Designing a minibinder against a Brevibacillus porteri DUF5050 protein

A methionine at the very start of the target chain begins a strand at the edge of the binding site. The target is a DUF5050 domain-containing protein from Brevibacillus porteri, possibly a single domain of it, and its partner is a 65-residue minibinder. All structures and binding effects here are computed estimates, and none has been tested by experiment.

Target sequence: MFYTNKSGQLYKMKRNGTQKKVVSKDKELTLIGLSDDFIYYTKWVNDKGVVDVYKIGLKDGKTALVKKGLPPAENPIIVAGKHLYYISEIKDAHTVGRMNMTDGKTTPLYPLGSISSQAINIGGDFIFFYDYQASDRDKKELFKVKMGENKVEKVTPKAK

Starting binder: SEIMEKAEEVKEEIAENFPLDELNSVLVTVVDRKGNRWAVVLVPFTDEDGEVRTRLRVSILRRLN

Computed backbone of the complex, before any changes:
């Protein structure tokens, strides 16, 4: 079990609350995911209104930057195996993107019409996300992409 | 889904055993029936009515296939 305190400092402990250990004395950290070798977290960048994604090695305790300058806060950043899924800003547009964290290669997947109330979720072998119509927040379209693949498909509800 | 049911169980366990108003985020690992490892991430916040609520997020560490 891992947690960050109110200052955003990172700790490890057992689920019963025992054997608490400091993992990082850095501040402004929010946990986002885990792999076999790394803990992934965001750090707030006060002077730029963005978050940066870092990893820390579970064995060596070494910190490394993963991704800079993502839009803050309410947009989920998803760790899925060797991939990072996120919403980024490219040329005044918000885009669902993927990074291969082993080589640093990024892939734009889908340009969003609205950033507000966007959510990225995992379901089965897929990453799901909504795109909302600018004129009506109740009118949204659901999209999916298989993990590691580039073909984004609209999910069509069954007619009744 | 199985993972969202496990995530809700983790949320309840953490809320019962830890002071959520002292935590910024929590990450707990769970395993599904297929052996996939998931990270359940909890982000506590205080809503406009003063109640402590929790955002749930899931991520997958590794798929077995």
């Amino acid at each position: 079990m891992f947690y960050t305190n109110k200052s955003g400092q990172l700790y490890k402990m057992k689920r019963n609350g025992t054997q608490k250990k400091v993992v990082s004395k850095d501040k402004e950290l929010t946990l986002i995911g885990l792999s076999d070798d790394f803990i992934y977290y965001t750090k707030w960048v006060n002077d730029k209104g963005v978050v940066d994604v870092y990893k820390i090695g579970l064995k060596d305790g070494k910190t490394a930057l993963v991704k800079k300058g993502l839009p803050p806060a309410e947009n989920p950043i998803i760790v899925a195996g060797k991939h990072l899924y996120y919403i980024s800003e490219i040329k005044d547009a918000h885009t669902v993107g993927r990074m291969n964290m082993t080589d640093g290669k990024t892939t734009p997947l889908y340009p969003l019409g609205s950033i507000s109330s966007q959510a990225i979720n995992i379901g089965g072998d897929f990453i799901f996300f909504y795109d909302y119509q600018a004129s009506d927040r109740d009118k949204k379209e659901l999209f999916k992409v298989k993990m590691g693949e580039n073909k984004v498909e609209k999910v069509t509800p069954k007619a009744k | 889904s199985e993972i969202m049911e496990k995530a809700e169980e983790v949320k309840e366990e953490i809320a019962e055993n830890f002071p959520l108003d002292e935590l910024n985020s929590v990450l707990v690992t769970v395993v599904d029936r297929k052996g996939n490892r998931w990270a359940v991430v909890l982000v506590p916040f205080t809503d406009e009515d003063g109640e402590v609520r929790t955002r749930l997020r899931v991520s997958i560490l590794r798929r077995l296939n």

Every edit is to the binder, and each round is compared with the current lead, initially the starting design.

1. Binder Val26 packs against target Met1, while binder Arg63 forms a salt bridge with target Asp125 and a hydrogen bond to the Gly124 backbone. Is Val26Glu + Arg63Ile a predicted upgrade? Result: No, it is a large downgrade. The variant finds no reliable docking position. Putting charge into a nonpolar contact and removing a salt bridge could each contribute.

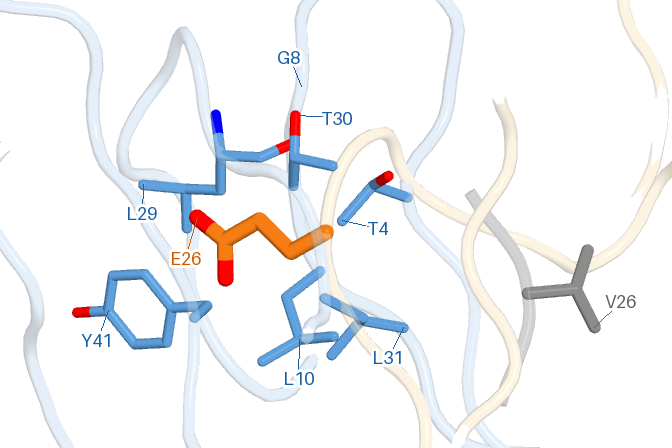
Val26Glu overlaid on the earlier pose near target Thr4, Thr30 and Leu31, with the old side chain gray, the new one orange and target residues blue. Each close-up shows one of several predicted models, with close polar atoms joined by dashes; the description keeps to bonds found in a majority of the models.

2. On the binder's helix, Glu13 pairs with target Arg15 and Ile14 rests on target Met1. What is the predicted binding verdict on Glu13Lys + Ile14Val? Result: Indifferent, with no real change. Neither new residue holds a steady contact, although the binder's Thr29 backbone now hydrogen bonds to Arg15. The two helix contacts appear dispensable here.

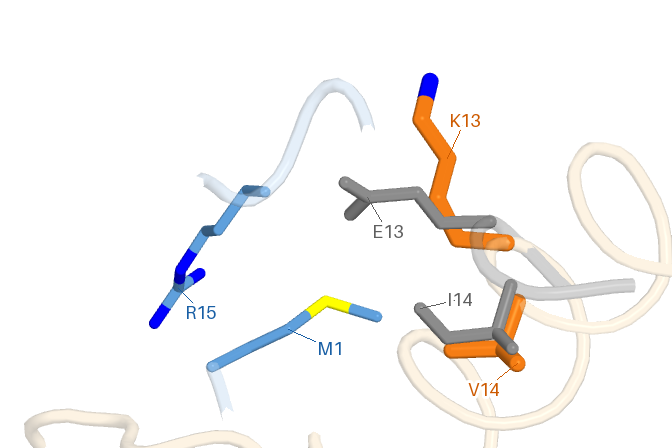
Glu13Lys + Ile14Val beside target Met1 and Arg15.

3. Binder Ser25, in the first strand, hydrogen bonds with target Thr4 and the Leu31 backbone, and Glu13 pairs with target Arg15. What impact does Glu13Tyr + Ser25Pro have on modelled binding strength? Result: It decreases sharply, and no dependable pose emerges. Proline lacks both serine's hydroxyl and the backbone NH used in strand pairing, making it the likelier cause.

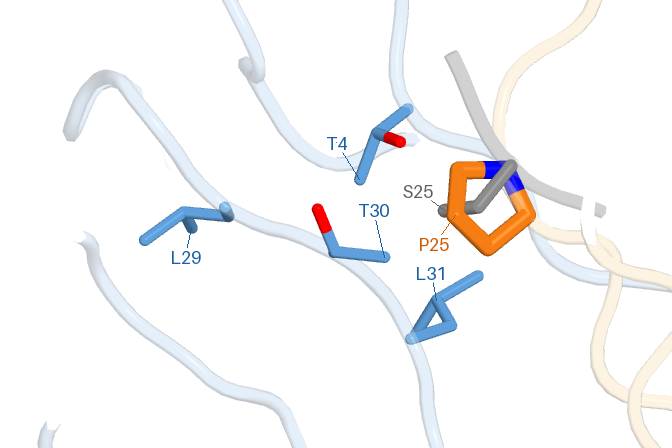
Ser25Pro overlaid on the earlier pose near target Thr4, Thr30 and Leu31.

4. Binder Leu27 pairs its backbone with target Phe2 and nestles against Phe2, Leu31, Gly33 and Leu34. Binder Arg37 forms a salt bridge with target Asp36. Hypothetically, would Leu27Tyr + Arg37His make binding worse or better? Result: Much worse, by prediction, with the binder's placement uncertain. Tyrosine may be too large and polar for this hydrophobic patch, though histidine also gives up a dependable positive charge.

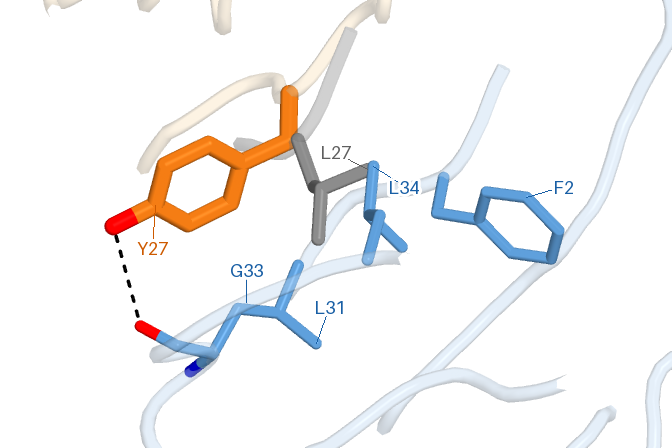
Leu27Tyr among target Phe2, Leu31, Gly33 and Leu34.

5. Binder Glu22, in a loop, makes a backbone hydrogen bond with target Lys6, and Ser59, in the third strand, touches target Val79. How would you characterise the computed outcome of Glu22Gln + Ser59His? Result: Essentially unchanged binding. Gln22 keeps the bond, which needs no particular side chain. His59 meets target Gly33 instead, perhaps offsetting lost contacts such as binder Ile60's backbone bond to Val79.

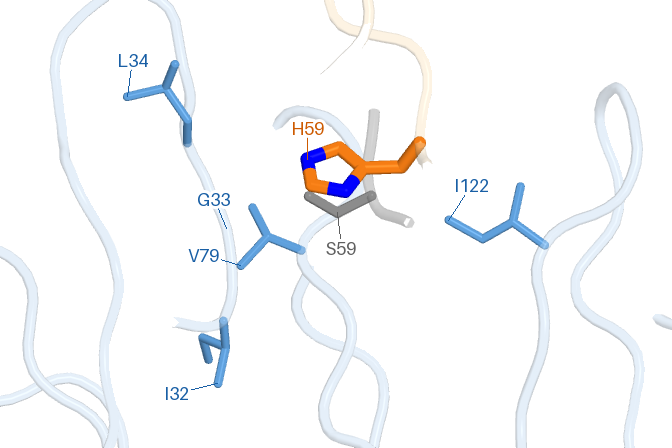
Ser59His near target Gly33, Val79 and Ile122.

6. Binder Glu13 and Ile14 still contact target Arg15 and Met1, respectively. Is Glu13Asp + Ile14Leu an expected upgrade? Result: No, it is a sideways move. Leucine preserves the packing on Met1, while the shorter aspartate loses the salt bridge, again suggesting that this charge pair matters little.

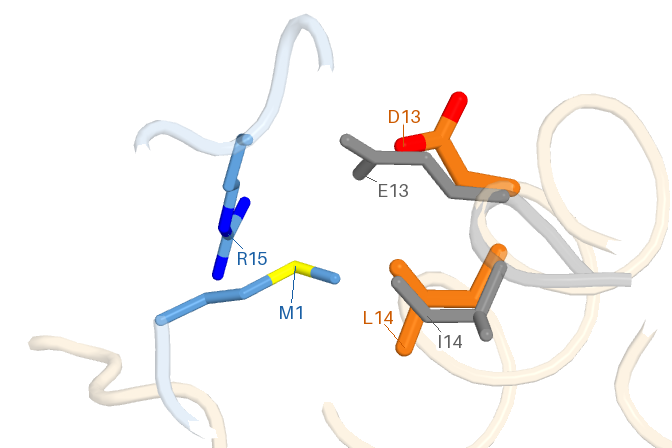
Glu13Asp + Ile14Leu beside target Met1 and Arg15.

7. Binder Asn17, on the helix, and Val43, in the second strand, make no steady target contact. What is the predicted verdict on Asn17Gln + Val43Arg? Result: Favorable, with stronger binding, so this becomes the current lead. The pose shifts: Gln17 hydrogen bonds to the target's Arg15 backbone, and Arg43 lies against target Thr30. Binder Leu27 trades packing on Phe2 and Gly33 for Ile39, and binder Leu64 reaches target Leu34. Longer side chains probably bridge gaps, but the two share the credit.

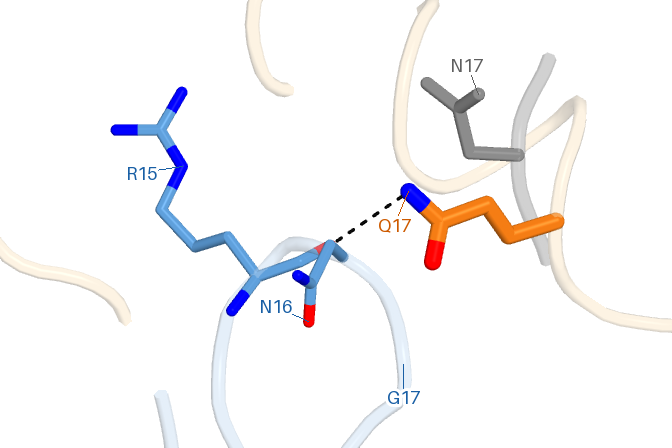
Asn17Gln near target Arg15, Asn16 and Gly17.

8. Binder Ser25 bonds with target Thr4 and Leu31, and Arg43 leans on target Thr30. What impact does Ser25Thr + Arg43Phe have on modelled binding strength? Result: It decreases greatly, and no credible pose remains. Threonine's extra methyl may crowd serine's niche, or a rigid ring may suit Thr30 less well than flexible arginine.

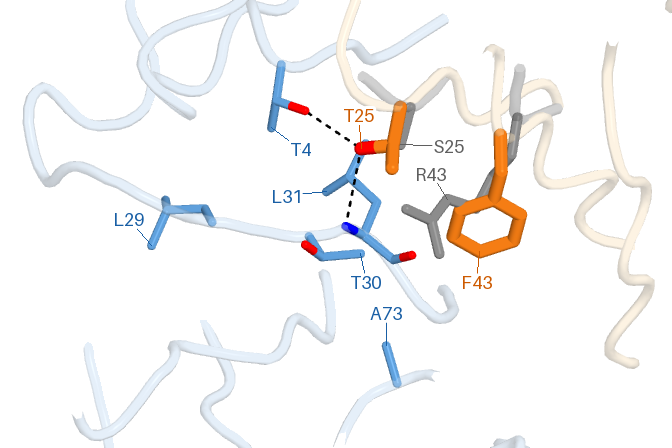
Ser25Thr + Arg43Phe near target Thr4, Thr30 and Leu31.

9. In the current lead, binder Ser59 has no steady contact, while Arg62 hydrogen bonds to the target's Val79 backbone and packs on Ala80 and Met147. Would Ser59Thr + Arg62His make binding worse or better? Result: Better in the model, and both edits are kept. His62 sits against Ala80 and Ile122, and binder Leu27 regains target Gly33. A compact ring may fit this nonpolar spot well. Thr59 makes no lasting contact but could help by favoring the strand conformation.

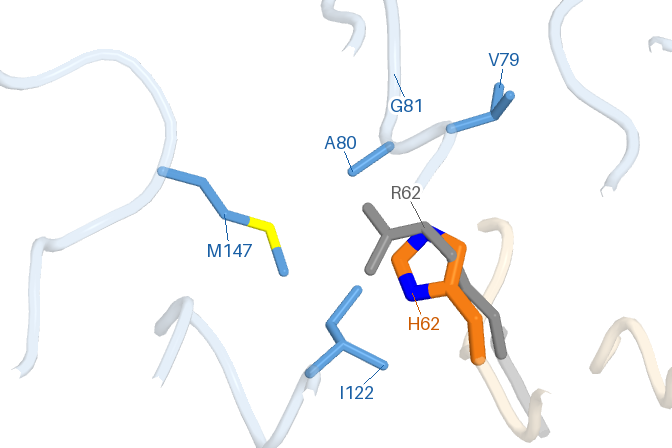
Arg62His near target Val79, Ala80, Ile122 and Met147.

10. The binder's Lys6, on the helix, and Arg55, in the third strand, have no stable target contacts. How would you characterise the computed outcome of Lys6Ile + Arg55Lys? Result: Unchanged binding. Neither replacement engages the target, which probably explains the indifference.

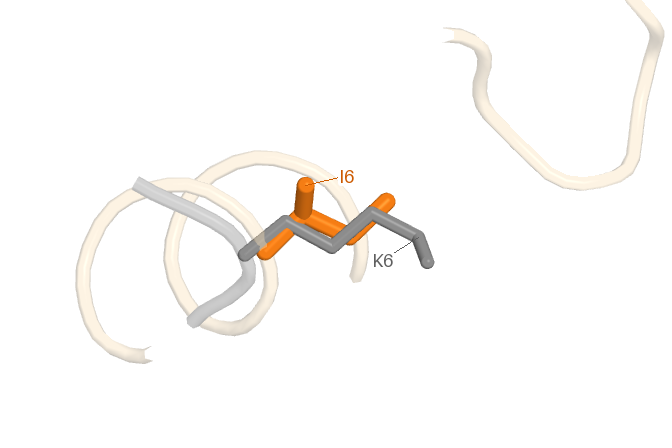
Lys6Ile, with no target residue close enough to draw.

11. Binder Leu23, in a loop, packs on target Tyr3, and His62 on target Ala80 and Ile122. Is Leu23Thr + His62Trp a predicted upgrade? Result: No, it is a steep downgrade. Thr23 still touches Tyr3 and adds a hydrogen bond, but Trp62 has no steady partner and binder Leu27 leaves target Ile39. Tryptophan may be too bulky, and threonine offers less nonpolar surface than leucine.

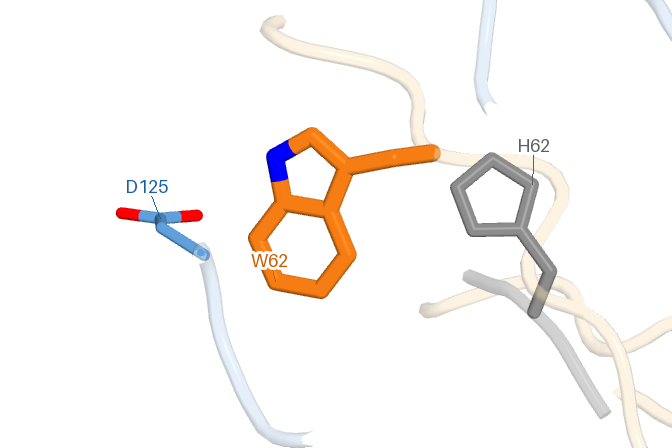
His62Trp near target Asp125, with the old binder overlaid on the new pose.

12. Binder Leu23 rests on target Tyr3, and Val28, in the first strand, on target Met1 and Arg15. What is the predicted verdict on Leu23Ala + Val28Arg? Result: Unfavorable, with much weaker binding. Ala23 gains a backbone bond to target Lys6 but abandons Tyr3. Arg28 keeps valine's partners while bringing positive charge close to Arg15. Lost packing and repulsion are both plausible causes.

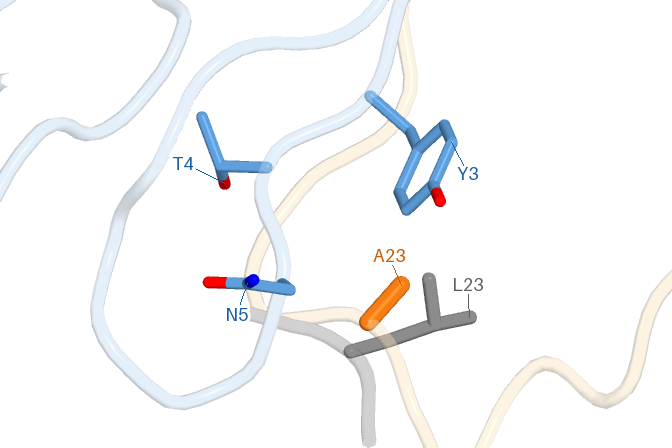
Leu23Ala near target Tyr3, Thr4 and Asn5.

13. Neither binder Pro19, in a loop, nor Arg55 steadily touches the target. What impact does Pro19Asp + Arg55Lys have on modelled binding strength? Result: It increases, and the variant becomes the current lead. Neither new residue makes a steady contact, so the contacts do not explain the gain. Arg55Lys also appeared in the neutral round 10, which hints at Asp19 without isolating it.

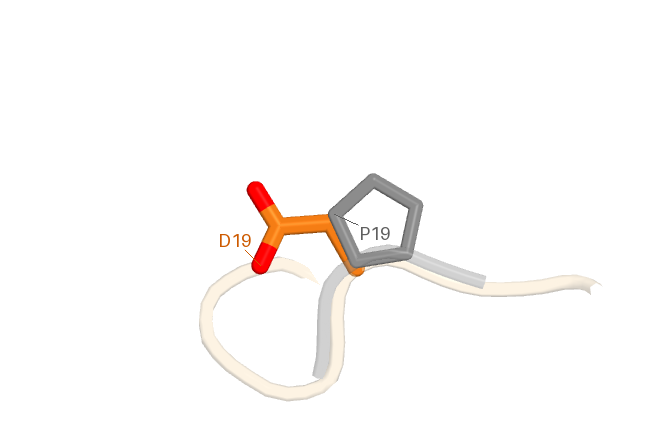
Pro19Asp, with no target residue close enough to draw.

14. Binder Ser25 bonds with target Thr4 and Leu31, while Val26 now only grazes target Met1, Phe2, Tyr3 and Leu31. Would Ser25Asn + Val26Ile make binding worse or better? Result: Far worse, by prediction. Asn25 retains the hydrogen bonds and Ile26 packs on Met1 and Tyr3, yet binder Leu27 loses target Ile39 and binder Arg43 loses target Thr30. Added bulk in this strand may unseat neighboring contacts.

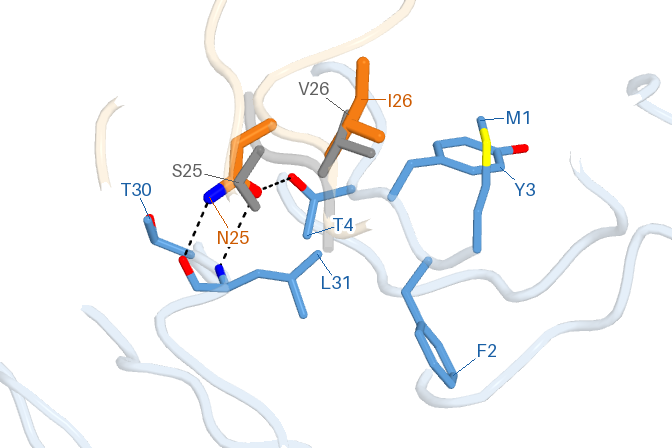
Ser25Asn + Val26Ile near target Met1, Tyr3, Thr4 and Leu31.

15. Binder Leu23 packs on target Tyr3, and Asn24 hydrogen bonds with target Thr4, Thr30 and the Leu29 backbone. How would you characterise the computed outcome of Leu23Phe + Asn24Leu? Result: Severely impaired binding. Phe23 touches both Tyr3 and Met1, but Leu24 keeps only backbone pairing and packing with Thr4. Losing the amide's hydrogen bonds is the likely cost, though phenylalanine may contribute.

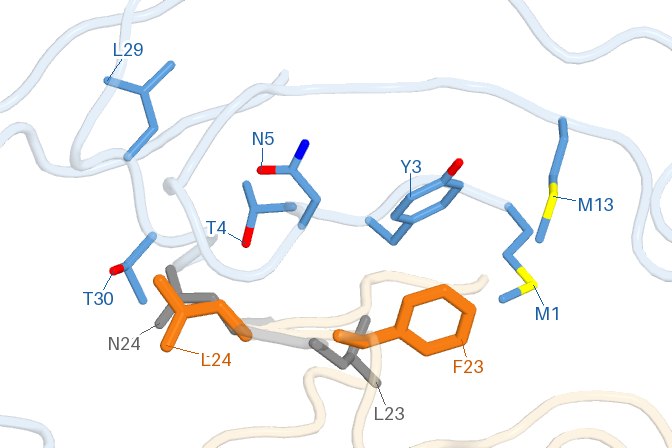
Leu23Phe + Asn24Leu near target Tyr3, Thr4, Leu29 and Thr30.

16. Binder Ile14 touches target Met1, and Gln17 hydrogen bonds to the backbone of target Arg15 and Gly17. Is Ile14Leu + Gln17Asn an expected upgrade? Result: No, it is a major downgrade. Leu14 packs on Met1 and Arg15. Asn17 keeps the Arg15 bond and touches Asn16 but misses Gly17, and binder Phe18 loses target Tyr3. Since Leu14 was tolerated in round 6, on an earlier lead, the shorter amide is the stronger suspect.

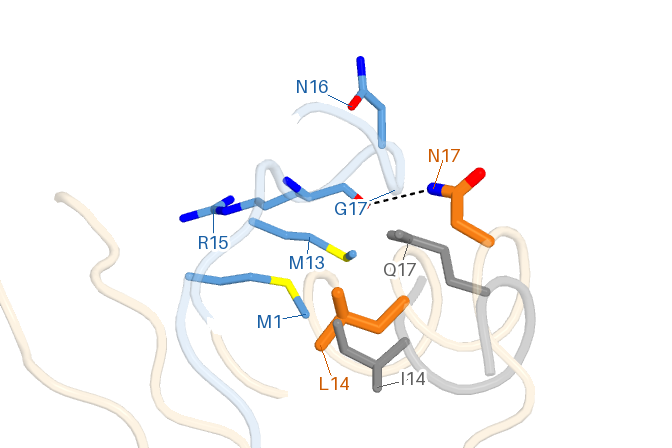
Ile14Leu + Gln17Asn near target Met1, Arg15, Asn16 and Gly17.

17. Binder Glu13 pairs with target Arg15, and Asp21, in a loop, just brushes target Lys6. What is the predicted verdict on Glu13Ala + Asp21Asn? Result: Indifferent, so the current lead stands. Asn21 stays marginal and the salt bridge disappears. As in rounds 2 and 6, the binder's Thr29 backbone bonds to Arg15, possibly compensating.

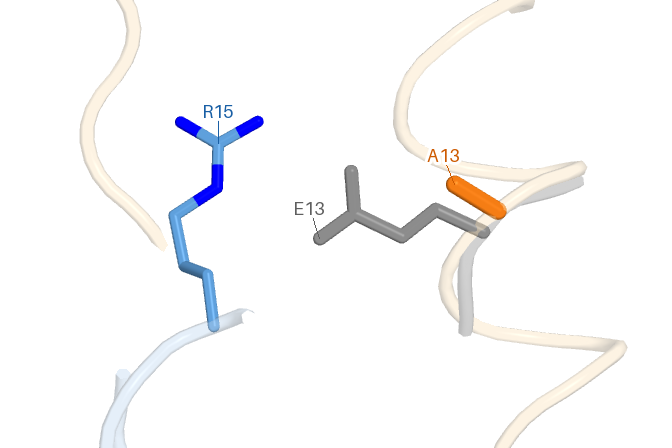
Glu13Ala beside target Arg15.

The best design comes from round 13 and carries Asn17Gln + Pro19Asp + Val43Arg + Arg55Lys + Ser59Thr + Arg62His. It is predicted to bind far better than the starting design, with a confidently modelled interface.

Final binder: SEIMEKAEEVKEEIAEQFDLDELNSVLVTVVDRKGNRWAVVLRPFTDEDGEVRTKLRVTILHRLN

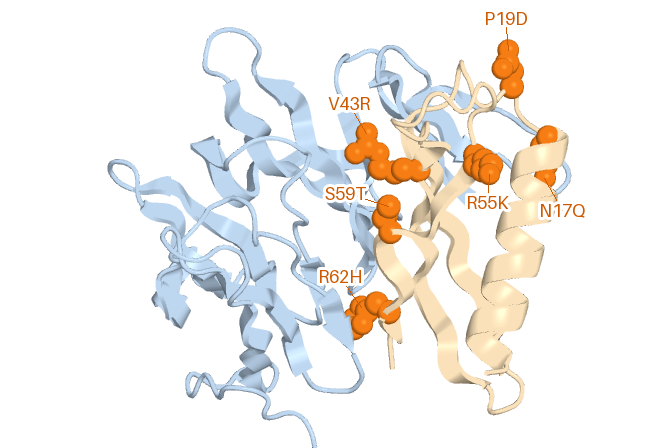
The final complex, with the target pale blue, the binder pale orange and side chains that differ from the start as orange spheres.

The predictions favor a binder strand paired with target Phe2 and Thr4. Along it, they favor an amide at binder position 24 for Thr4, Leu29 and Thr30, a small serine at 25, and leucine at 27 for the patch formed by target Leu31, Leu34 and Ile39. Nonpolar binder residues Phe18, Leu23 and Val28 cover target Met1 and Tyr3. Farther out, the models favor glutamine at binder position 17 to reach the target's Arg15 loop, arginine at 43 against target Thr30, and a compact histidine at 62 against target Ala80 and Ile122. The salt bridge from binder Glu13 looks optional.

Because all edits came in pairs, these individual preferences remain inferences. The predictions argue against proline or extra bulk at binder position 25, large aromatics at 27 or 62, charge at 26, positive charge at 28 beside target Arg15, and shortening the side chain at 17 or 23.